A glutamate on a helix of our target is the place to begin, because every CDR loop of the starting nanobody reached it. The target was 5-carboxymethyl-2-hydroxymuconate isomerase from Gammaproteobacteria. All the structures and binding effects here were computed, not measured, and may be mistaken.

The target sequence: MPHCVIEYSRPLELTVSPEDLMESVYLGAVSSELFEEAAIKVRAIPYDHYRVTAGIESGMRFIHVTARILSGRNREQKRLLSSGLLKCLERFSLENVSLTVEVVDMDREVYAKTVVL

The starting nanobody: QVQLQESGGGLVQPGGSLRLSCAASGFTINDYYMYWVRQAPEKGLEWVSTIMRNTGITYYKDSVKGRFTVSRDNAKNTLYLQMNSLKPEDAAQYYCAASRNPSSWRSAYRGQGTQVTVSS

Predicted complex (target, then binder):
């Protein structure tokens, strides 16, 4: 049951839509074949205030994806997921941007969900 | 009015190649997320490939990467899937699909499909 959270610099909206970012991350998760397609959840949130420094460049922007997944995958599976999602972000060919991905285990034993219709 | 017509399926041997086409009418494919999806007899609908609206960035299911190539010709309003090094597990009915919304390939509008059969 992956929750993919996309955090990004608001000025990036001038060059890439949040919908396209969400589609890219969604497809990255689908293509990993680690999850049921219907269980993948994706959301994006812009940040108006941030500091990203790789040597004091003014105006460097960011995209950070956190993939929260139920525990049970091994380290290689998680590494392939993070590198795959990073490659999906790189496909946008954005400039002056920090791209990062992390994969975080959620404890399966204490995860709860329901659907209300 | 809106139509997707798939073609180019057929029978090939393992290792063979096919090129699928999807002619679209009633809408402009460049404005849509365009998908190739497939369905084998004992399986549900499966995502294969996407070409992103406008930018044309392509995405593939891991098991077809390096073997399949999605492309589009906006002047002909046509989507393509080049399938190389075909394997028996690629045998399925292949559908072209279109959606304006992200994360919606399963509910996307589909054509009638074209059959791909892989056997020796």
């Amino acid at each position: 049951m992956p929750h993919c959270v996309i955090e990004y610099s608001r000025p990036l909206e001038l060059t890439v839509s949040p919908e396209d970012l969400m589609e890219s991350v969604y497809l990255g998760a689908v293509s990993s074949e680690l999850f049921e397609e219907a269980a993948i959840k994706v959301r994006a949130i812009p940040y108006d205030h941030y500091r990203v420094t790789a040597g004091i460049e003014s105006g460097m922007r960011f995209i950070h994806v956190t993939a929260r997944i139920l525990s049970g995958r091994n380290r290689e599976q998680k590494r392939l997921l993070s590198s795959g999602l990073l490659k999906c972000l790189e496909r946008f060919s954005l400039e002056n941007v920090s791209l990062t991905v992390e994969v975080v285990d959620m404890d399966r034993e204490v995860y709860a969900k329901t659907v209300v219709l | 009015q809106v139509q997707l017509q798939e073609s180019g399926g057929g029978l090939v041997q393992p290792g063979g190649s096919l090129r699928l086409s999807c002619a679209a009418s009633g809408f402009t494919i460049n404005d849509y997320y365009m998908y190739w999806v497939r369905q084998a007899p004992e399986k549900g609908l499966e995502w294969v490939s996407t070409i992103m609206r406008n930018t044309g960035i392509t995405y593939y299911k891991d098991s077809v990467k390096g073997r399949f190539t999605v492309s589009r010709d906006n002047a002909k309003n046509t989507l393509y899937l080049q399938m190389n090094s075909l394997k028996p597990e690629d045998a399925a009915q292949y559908y072209c699909a279109a959606s304006r919304n992200p994360s919606s390939w399963r509910s996307a509008y589909r054509g009638q499909g074209t059959q791909v059969t892989v056997s020796s």

Counting straight along each chain, without an antibody numbering scheme, that glutamate was Glu23. On one side of it, the target offered acidic Glu19 and Asp20. On the other lay a greasy patch of Tyr26, Leu27 and Val30, with Glu37 beyond, while a neighbouring helix supplied Cys88, Arg91 and Phe92. A script chose the changes, always building on the running best.

We begin with M52R+S103A, and the predicted call was far worse. The variant had no reliable placement on the target. Binder Met52 in CDR2 had rested against the target's Asp20, Glu23 and Phe92, and Ser103 in CDR3 had met its Glu23 and Tyr26. Arginine may have been hard to accommodate beside Phe92 despite the nearby acids, but neither change was tested alone.

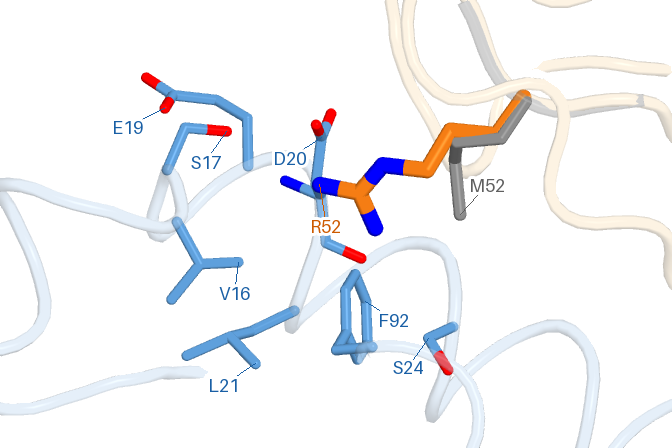
M52R laid onto the earlier pose near target Asp20, Ser24 and Phe92, with the old side chain gray, the new one orange and target residues blue. These views use one predicted model apiece and draw its polar contacts as dashes; the description keeps to bonds found in a majority of the models.

A quick pass on R53Q+Y59K suggested a large loss of predicted binding. Both positions sat in CDR2. Arg53 had hydrogen-bonded to target Ser17 and formed a salt bridge with Asp20, while Tyr59 had lain against target Ser24, Leu27 and Cys88. No trustworthy complex emerged, plausibly because the pair removed a matching charge and put another on a largely nonpolar surface.

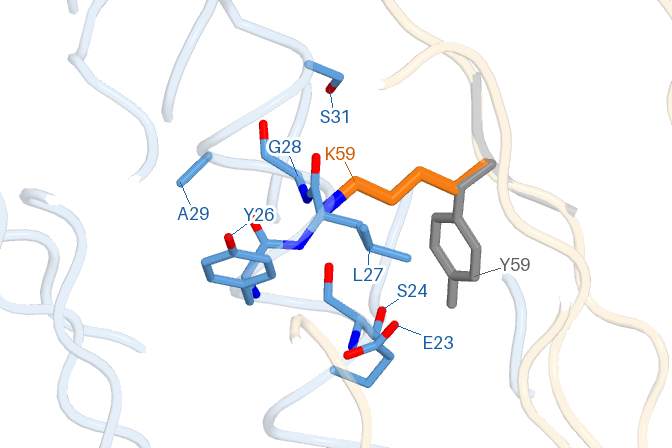
Y59K laid onto the earlier pose, with target residues including Ser24, Leu27 and Ser31.

Next came S103G+R106L, and its computed consequence for complex formation was a gain. In CDR3, Gly103 kept the backbone hydrogen bond to target Glu23 but no longer touched Tyr26. Leu106 gave up arginine's salt bridge to target Glu37 and settled against Glu37 and Ala38. Exposed salt bridges often contribute little, and glycine may have eased the loop's shape, though the credit belonged to the pair. This became the running best.

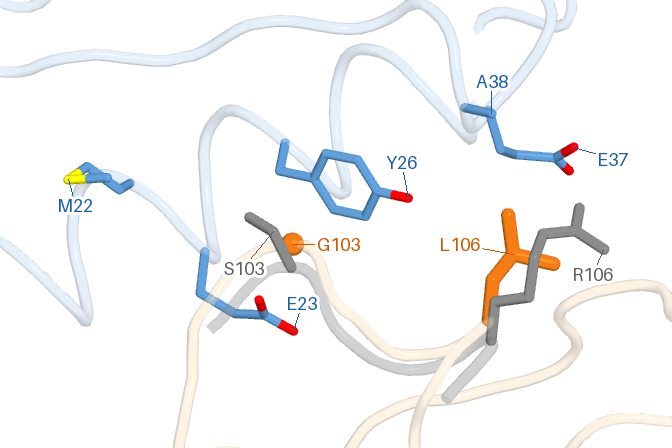
S103G+R106L with target Met22, Glu23, Tyr26, Glu37 and Ala38.

As far as modelled binding went, I29L+R100K was neutral. Neither position 29 in CDR1 nor position 100 in CDR3 touched the target consistently, before or after. These conservative swaps presumably had little to disturb, and they were not kept.

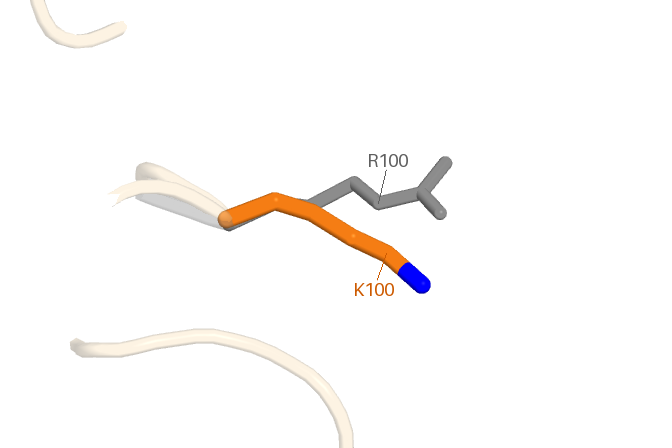
R100K, with no target residue close enough to draw.

For this binder, M52L+G103S was predicted to hinder binding. Leu52 still touched target Glu23 and Phe92 but lost methionine's contact with Asp20, while Ser103 recovered its contact with target Tyr26. A branched leucine may have fitted less well than flexible methionine, or the loop may have missed its glycine. The running best stood.

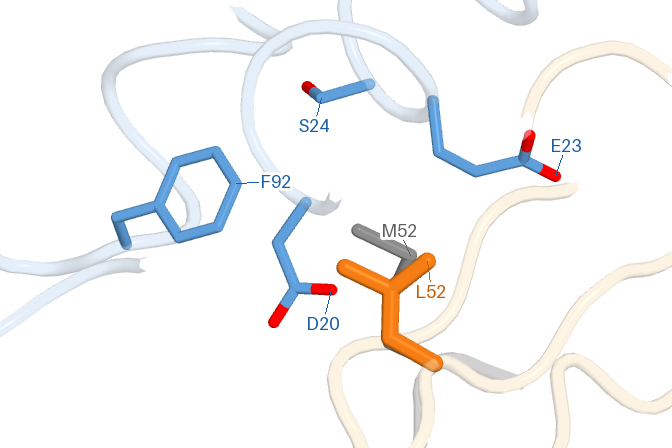
M52L with target Asp20, Glu23, Ser24 and Phe92.

On Y59W, the computed call was worse. In the running best, binder Tyr59 hydrogen-bonded to target Ser24 and the backbone of Cys88. Tryptophan covered the same target residues, Ser24, Leu27, Cys88 and Arg91, but made neither bond, and binder Thr58 lost its side-chain hydrogen bond to Arg91. The site apparently needed a well-placed hydroxyl as well as an aromatic ring.

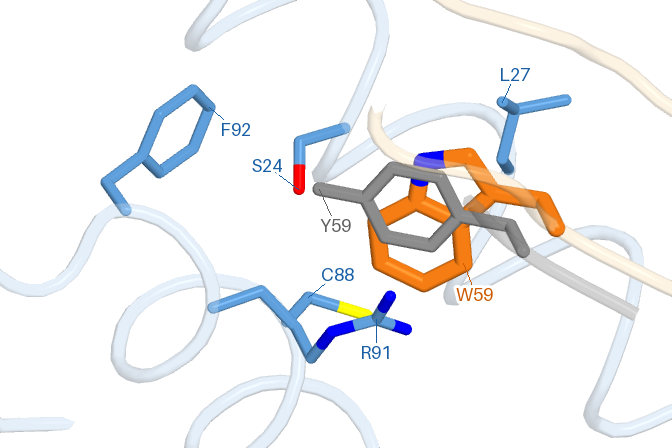
Y59W with target Ser24, Leu27, Cys88, Arg91 and Phe92.

At a glance, T50R seemed to hurt predicted binding badly. Thr50 in CDR2 had sat against target Leu27, and with arginine there the binder found no dependable position. A long, charged side chain probably could not fit where a small one had met a hydrophobic surface.

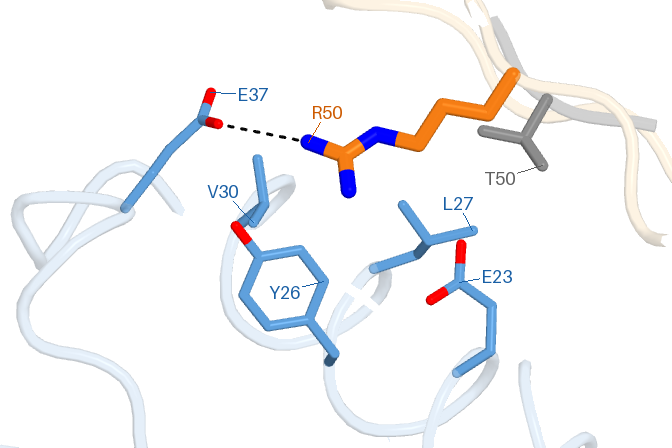
T50R with target Glu23, Tyr26, Leu27, Val30 and Glu37.

Then came R53K, which made no real difference to modelled complex formation. Binder Arg53 had been pairing with target Glu19 and Asp20 and hydrogen-bonding to Ser17. Lysine kept only the Glu19 salt bridge, while binder Met52 gained contact with target Ser24. A positive charge near these acids seemed to matter more than the exact network. The running best retained arginine.

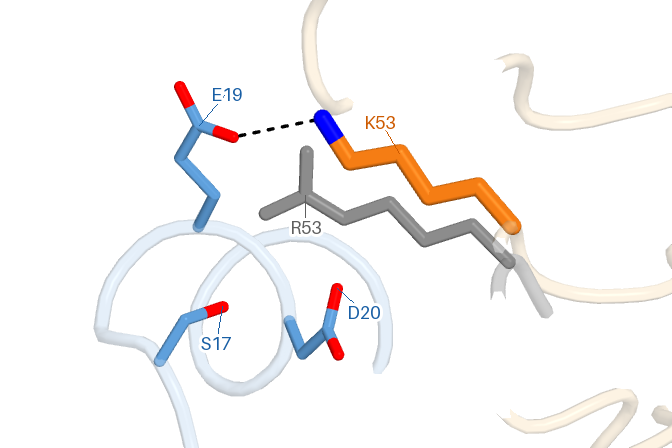
R53K with target Ser17, Glu19 and Asp20.

Where predicted binding was concerned, R53N+T58D was strongly detrimental. Asn53 hydrogen-bonded to target Asp20 but lost the salt bridges and the bond to Ser17. Asp58, also in CDR2, kept its backbone bond to target Arg91 and formed a salt bridge with it. Elsewhere, binder Tyr35 and Tyr59 lost their packing against target Glu23 and Arg91 respectively, and binder Asp62 came near the like-charged target Glu33. The new ion pair apparently could not repay those costs.

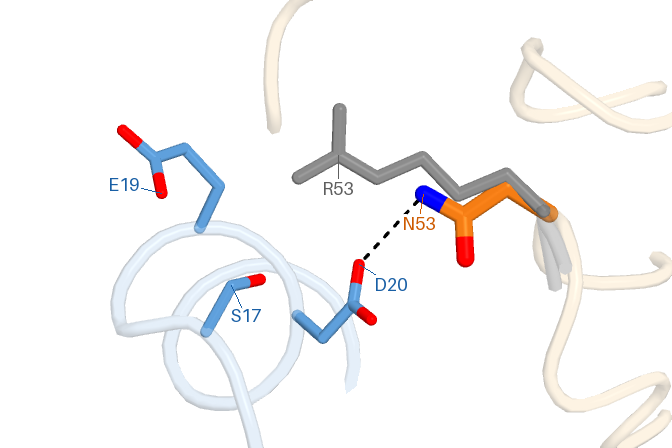
R53N with target Ser17, Glu19 and Asp20.

For this nanobody, R100K alone was computed to be binding-neutral. Neither side chain held a lasting contact with the target. Binder Thr58 lost its side-chain hydrogen bond to target Arg91, which suggested that this bond was worth little by itself. The change was not carried forward.

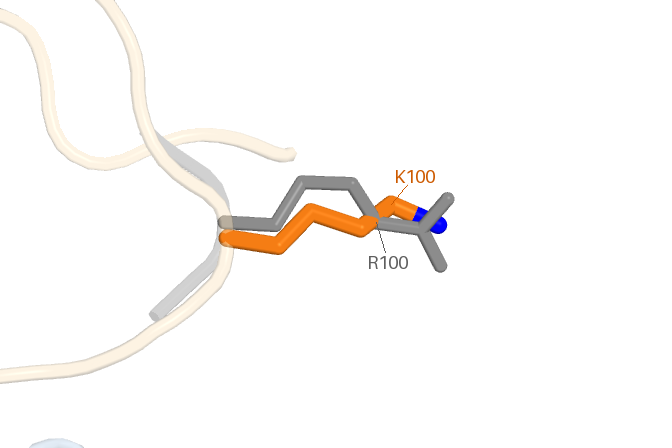
R100K, with no target residue within drawing distance.

For Y35R+Y59W, the prediction came back worse. Tyr35 in CDR1 had both hydrogen-bonded to and leaned on target Glu23, and arginine replaced that with a salt bridge. Trp59 again lacked the bonds to target Ser24 and Cys88. Binder Thr58 also lost its side-chain bond to target Arg91, and binder Asp62 approached target Glu33. Since Y59W had fared worse alone, we learned only that Arg35 did not rescue it.

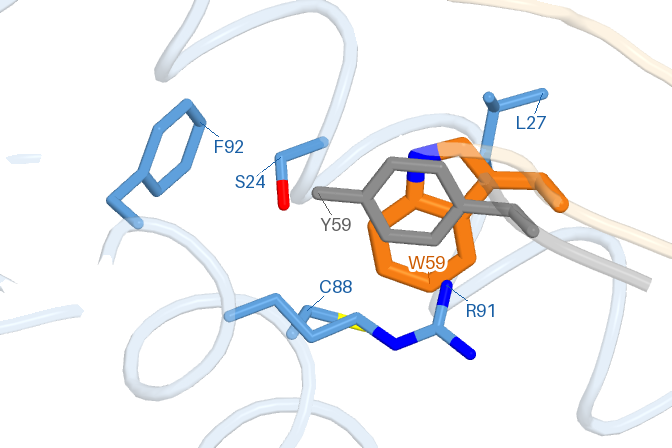
Y59W beside target Ser24, Leu27, Cys88, Arg91 and Phe92.

On a quick look, W105R seemed neutral for predicted binding. Trp105 in CDR3 had hydrogen-bonded to target Tyr26 and lain against Tyr26 and Glu37. Arginine exchanged all that for a salt bridge with Glu37, apparently an even trade at a spot offering both aromatic and acidic partners. The running best was unchanged.

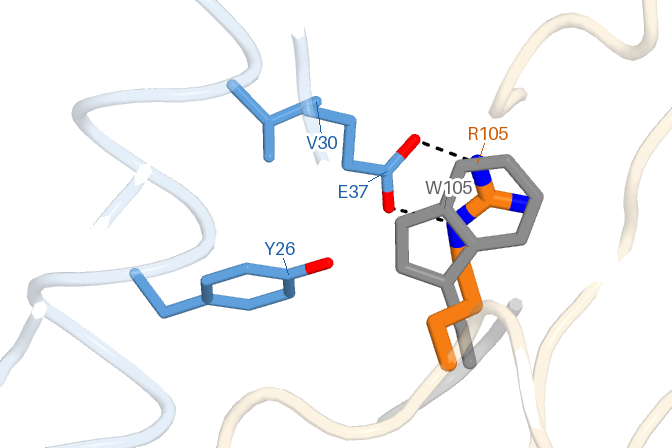
W105R with target Tyr26, Val30 and Glu37.

With M52R+R100Q, the modelled consequence for complex formation was a large loss, and the variant could not be placed with any certainty. Binder Arg100 had made no steady contact, whereas Met52 had nestled among target Asp20, Glu23 and Phe92. Both variants carrying Arg52 had now behaved alike, making it the likelier cause, although neither isolated it.

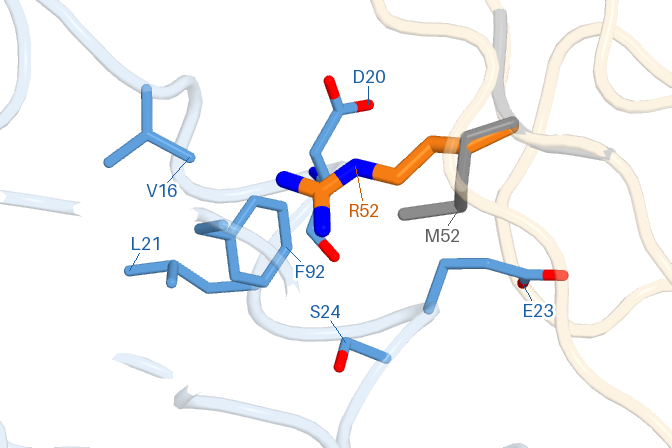
M52R laid onto the earlier pose, with target residues including Asp20, Glu23, Ser24 and Phe92.

As far as binding the target went, A108G was predicted to be beneficial. This CDR3 position had no persistent target contact as either alanine or glycine, so the contacts did not explain the result. Glycine might have let the loop adopt a more comfortable backbone shape. The variant became the running best, with Gly108 joining Gly103 and Leu106.

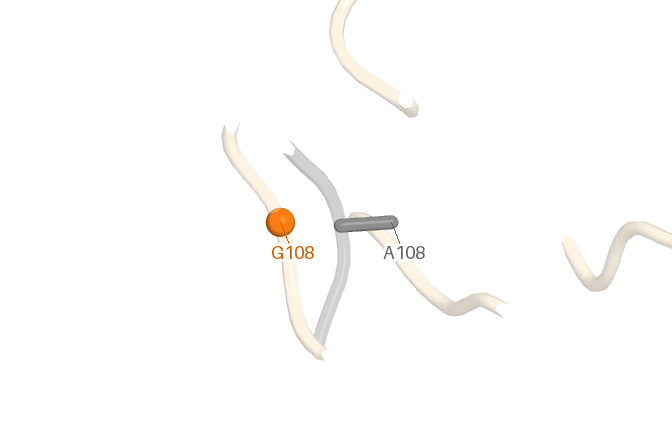
A108G, with no target residue near enough to appear.

In this binder, Y33F hindered computed binding. Tyr33 in CDR1 had hydrogen-bonded to target Asp20 and the backbone of Glu19, with its ring against Glu23. Phenylalanine lay against Asp20 and Glu23 but could make neither bond. Because only the hydroxyl had been removed, this was fairly direct evidence of its value, and tyrosine stayed.

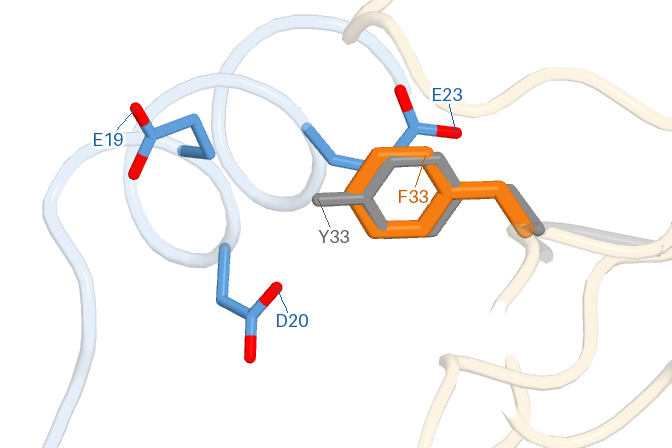
Y33F with target Glu19, Asp20 and Glu23.

The predicted call on Y33D+R53Y was far worse, with no credible arrangement of the complex. Binder Tyr33 and Arg53 had both engaged the target's acidic stretch around Asp20. The pair put a negative charge beside those acids and removed a positive one, so repulsion was a reasonable explanation, along with the loss of Tyr33's ring and hydroxyl.

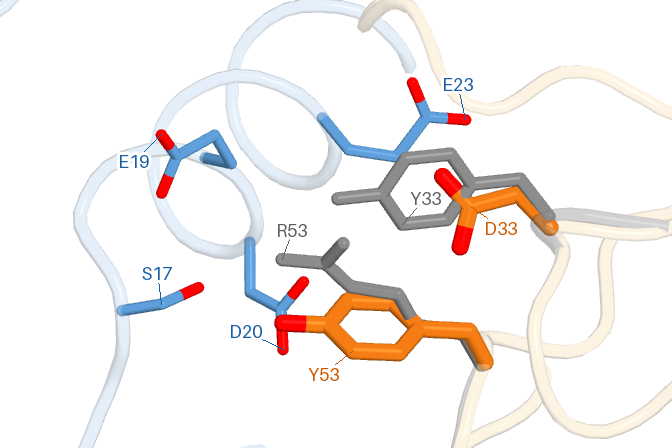
Y33D+R53Y laid onto the earlier pose, with target Ser17, Glu19, Asp20 and Glu23.

A quick pass on Y59S+G103I pointed to much weaker modelled binding. Ser59 touched only target Leu27, giving up tyrosine's hydrogen bonds and its reach to Cys88 and Arg91. Ile103 kept the backbone bond to target Glu23 and added contacts with Met22, Tyr26 and Val42. However, binder Pro102 lost touch with target Met22, Trp105 stopped packing against target Tyr26, and Tyr33 lost its bond to target Glu19. The pair may have hollowed out one part of the interface while crowding another.

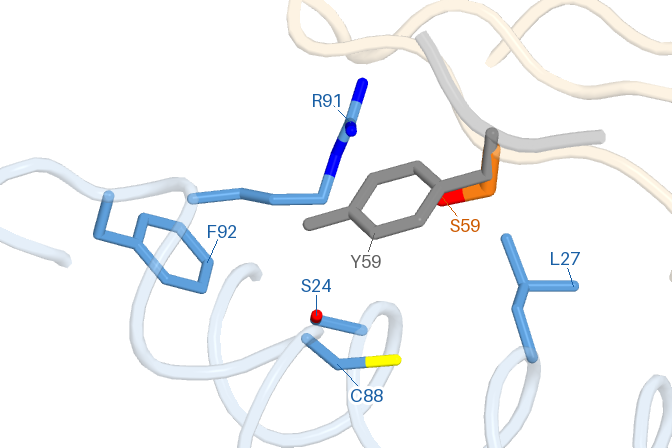
Y59S with target Ser24, Leu27, Cys88, Arg91 and Phe92.

Then came N101R+W105M, and its predicted consequence for complex formation was a gain. Position 101 in CDR3 only grazed target Glu23, whether as asparagine or arginine. Met105 lay against target Tyr26 and Val30, giving up tryptophan's hydrogen bond and its Glu37 contact, while binder Leu106 lost touch with target Ala38. Methionine may have suited the greasy patch, and arginine the generally acidic surface, but their shares could not be separated. Both were kept.

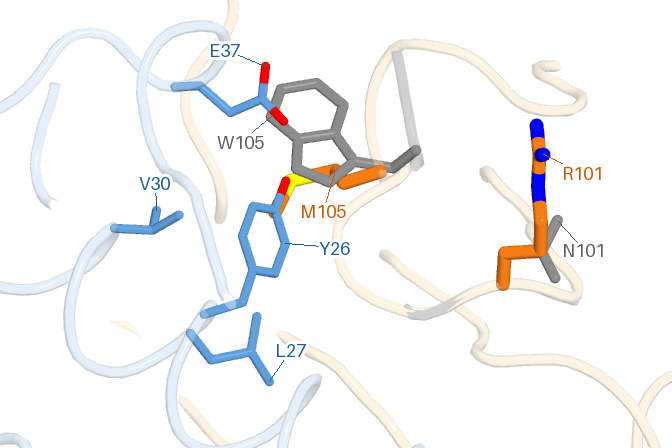
N101R+W105M with target Tyr26, Leu27, Val30 and Glu37.

That variant was the overall best, carrying N101R+S103G+W105M+R106L+A108G, all in CDR3. It was predicted to bind far better than the starting nanobody, with a confidently modelled interface.

The final sequence: QVQLQESGGGLVQPGGSLRLSCAASGFTINDYYMYWVRQAPEKGLEWVSTIMRNTGITYYKDSVKGRFTVSRDNAKNTLYLQMNSLKPEDAAQYYCAASRRPGSMLSGYRGQGTQVTVSS

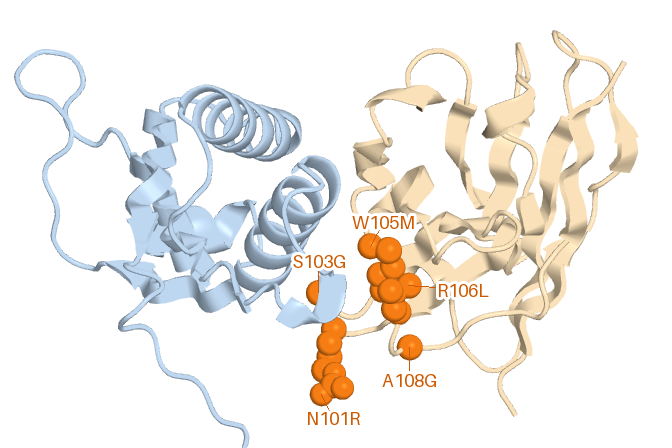
The whole final complex, with the target pale blue, the binder pale orange and side chains that differ from the start as orange spheres.

So what did this target want from a binder? In CDR1 and CDR2, the predictions favored tyrosine at 33 and 59, where other aromatic rings kept the packing but lost the hydrogen bonds. They favored arginine or lysine at 53, facing the target's Glu19 and Asp20, with a small threonine at 50 against target Leu27 and a flexible methionine at 52 against target Phe92. Binder Tyr35 held target Glu23, and Thr58 held target Arg91. Binder Trp47, Ile57 and Lys61 also formed part of the interface but were never varied.

In CDR3, the predictions favored glycine at 108 and, as parts of paired changes, arginine at 101, glycine at 103 with its backbone bonded to target Glu23, and nonpolar methionine and leucine at 105 and 106. They disfavored arginine at 50, along with variants that put a positive charge at 52 or 59, placed an acid at 33, or took the charge away from 53. Acidic as this site was, a new salt bridge did not guarantee better predicted binding, and the favored design combined snug nonpolar packing with well-placed tyrosine hydroxyls.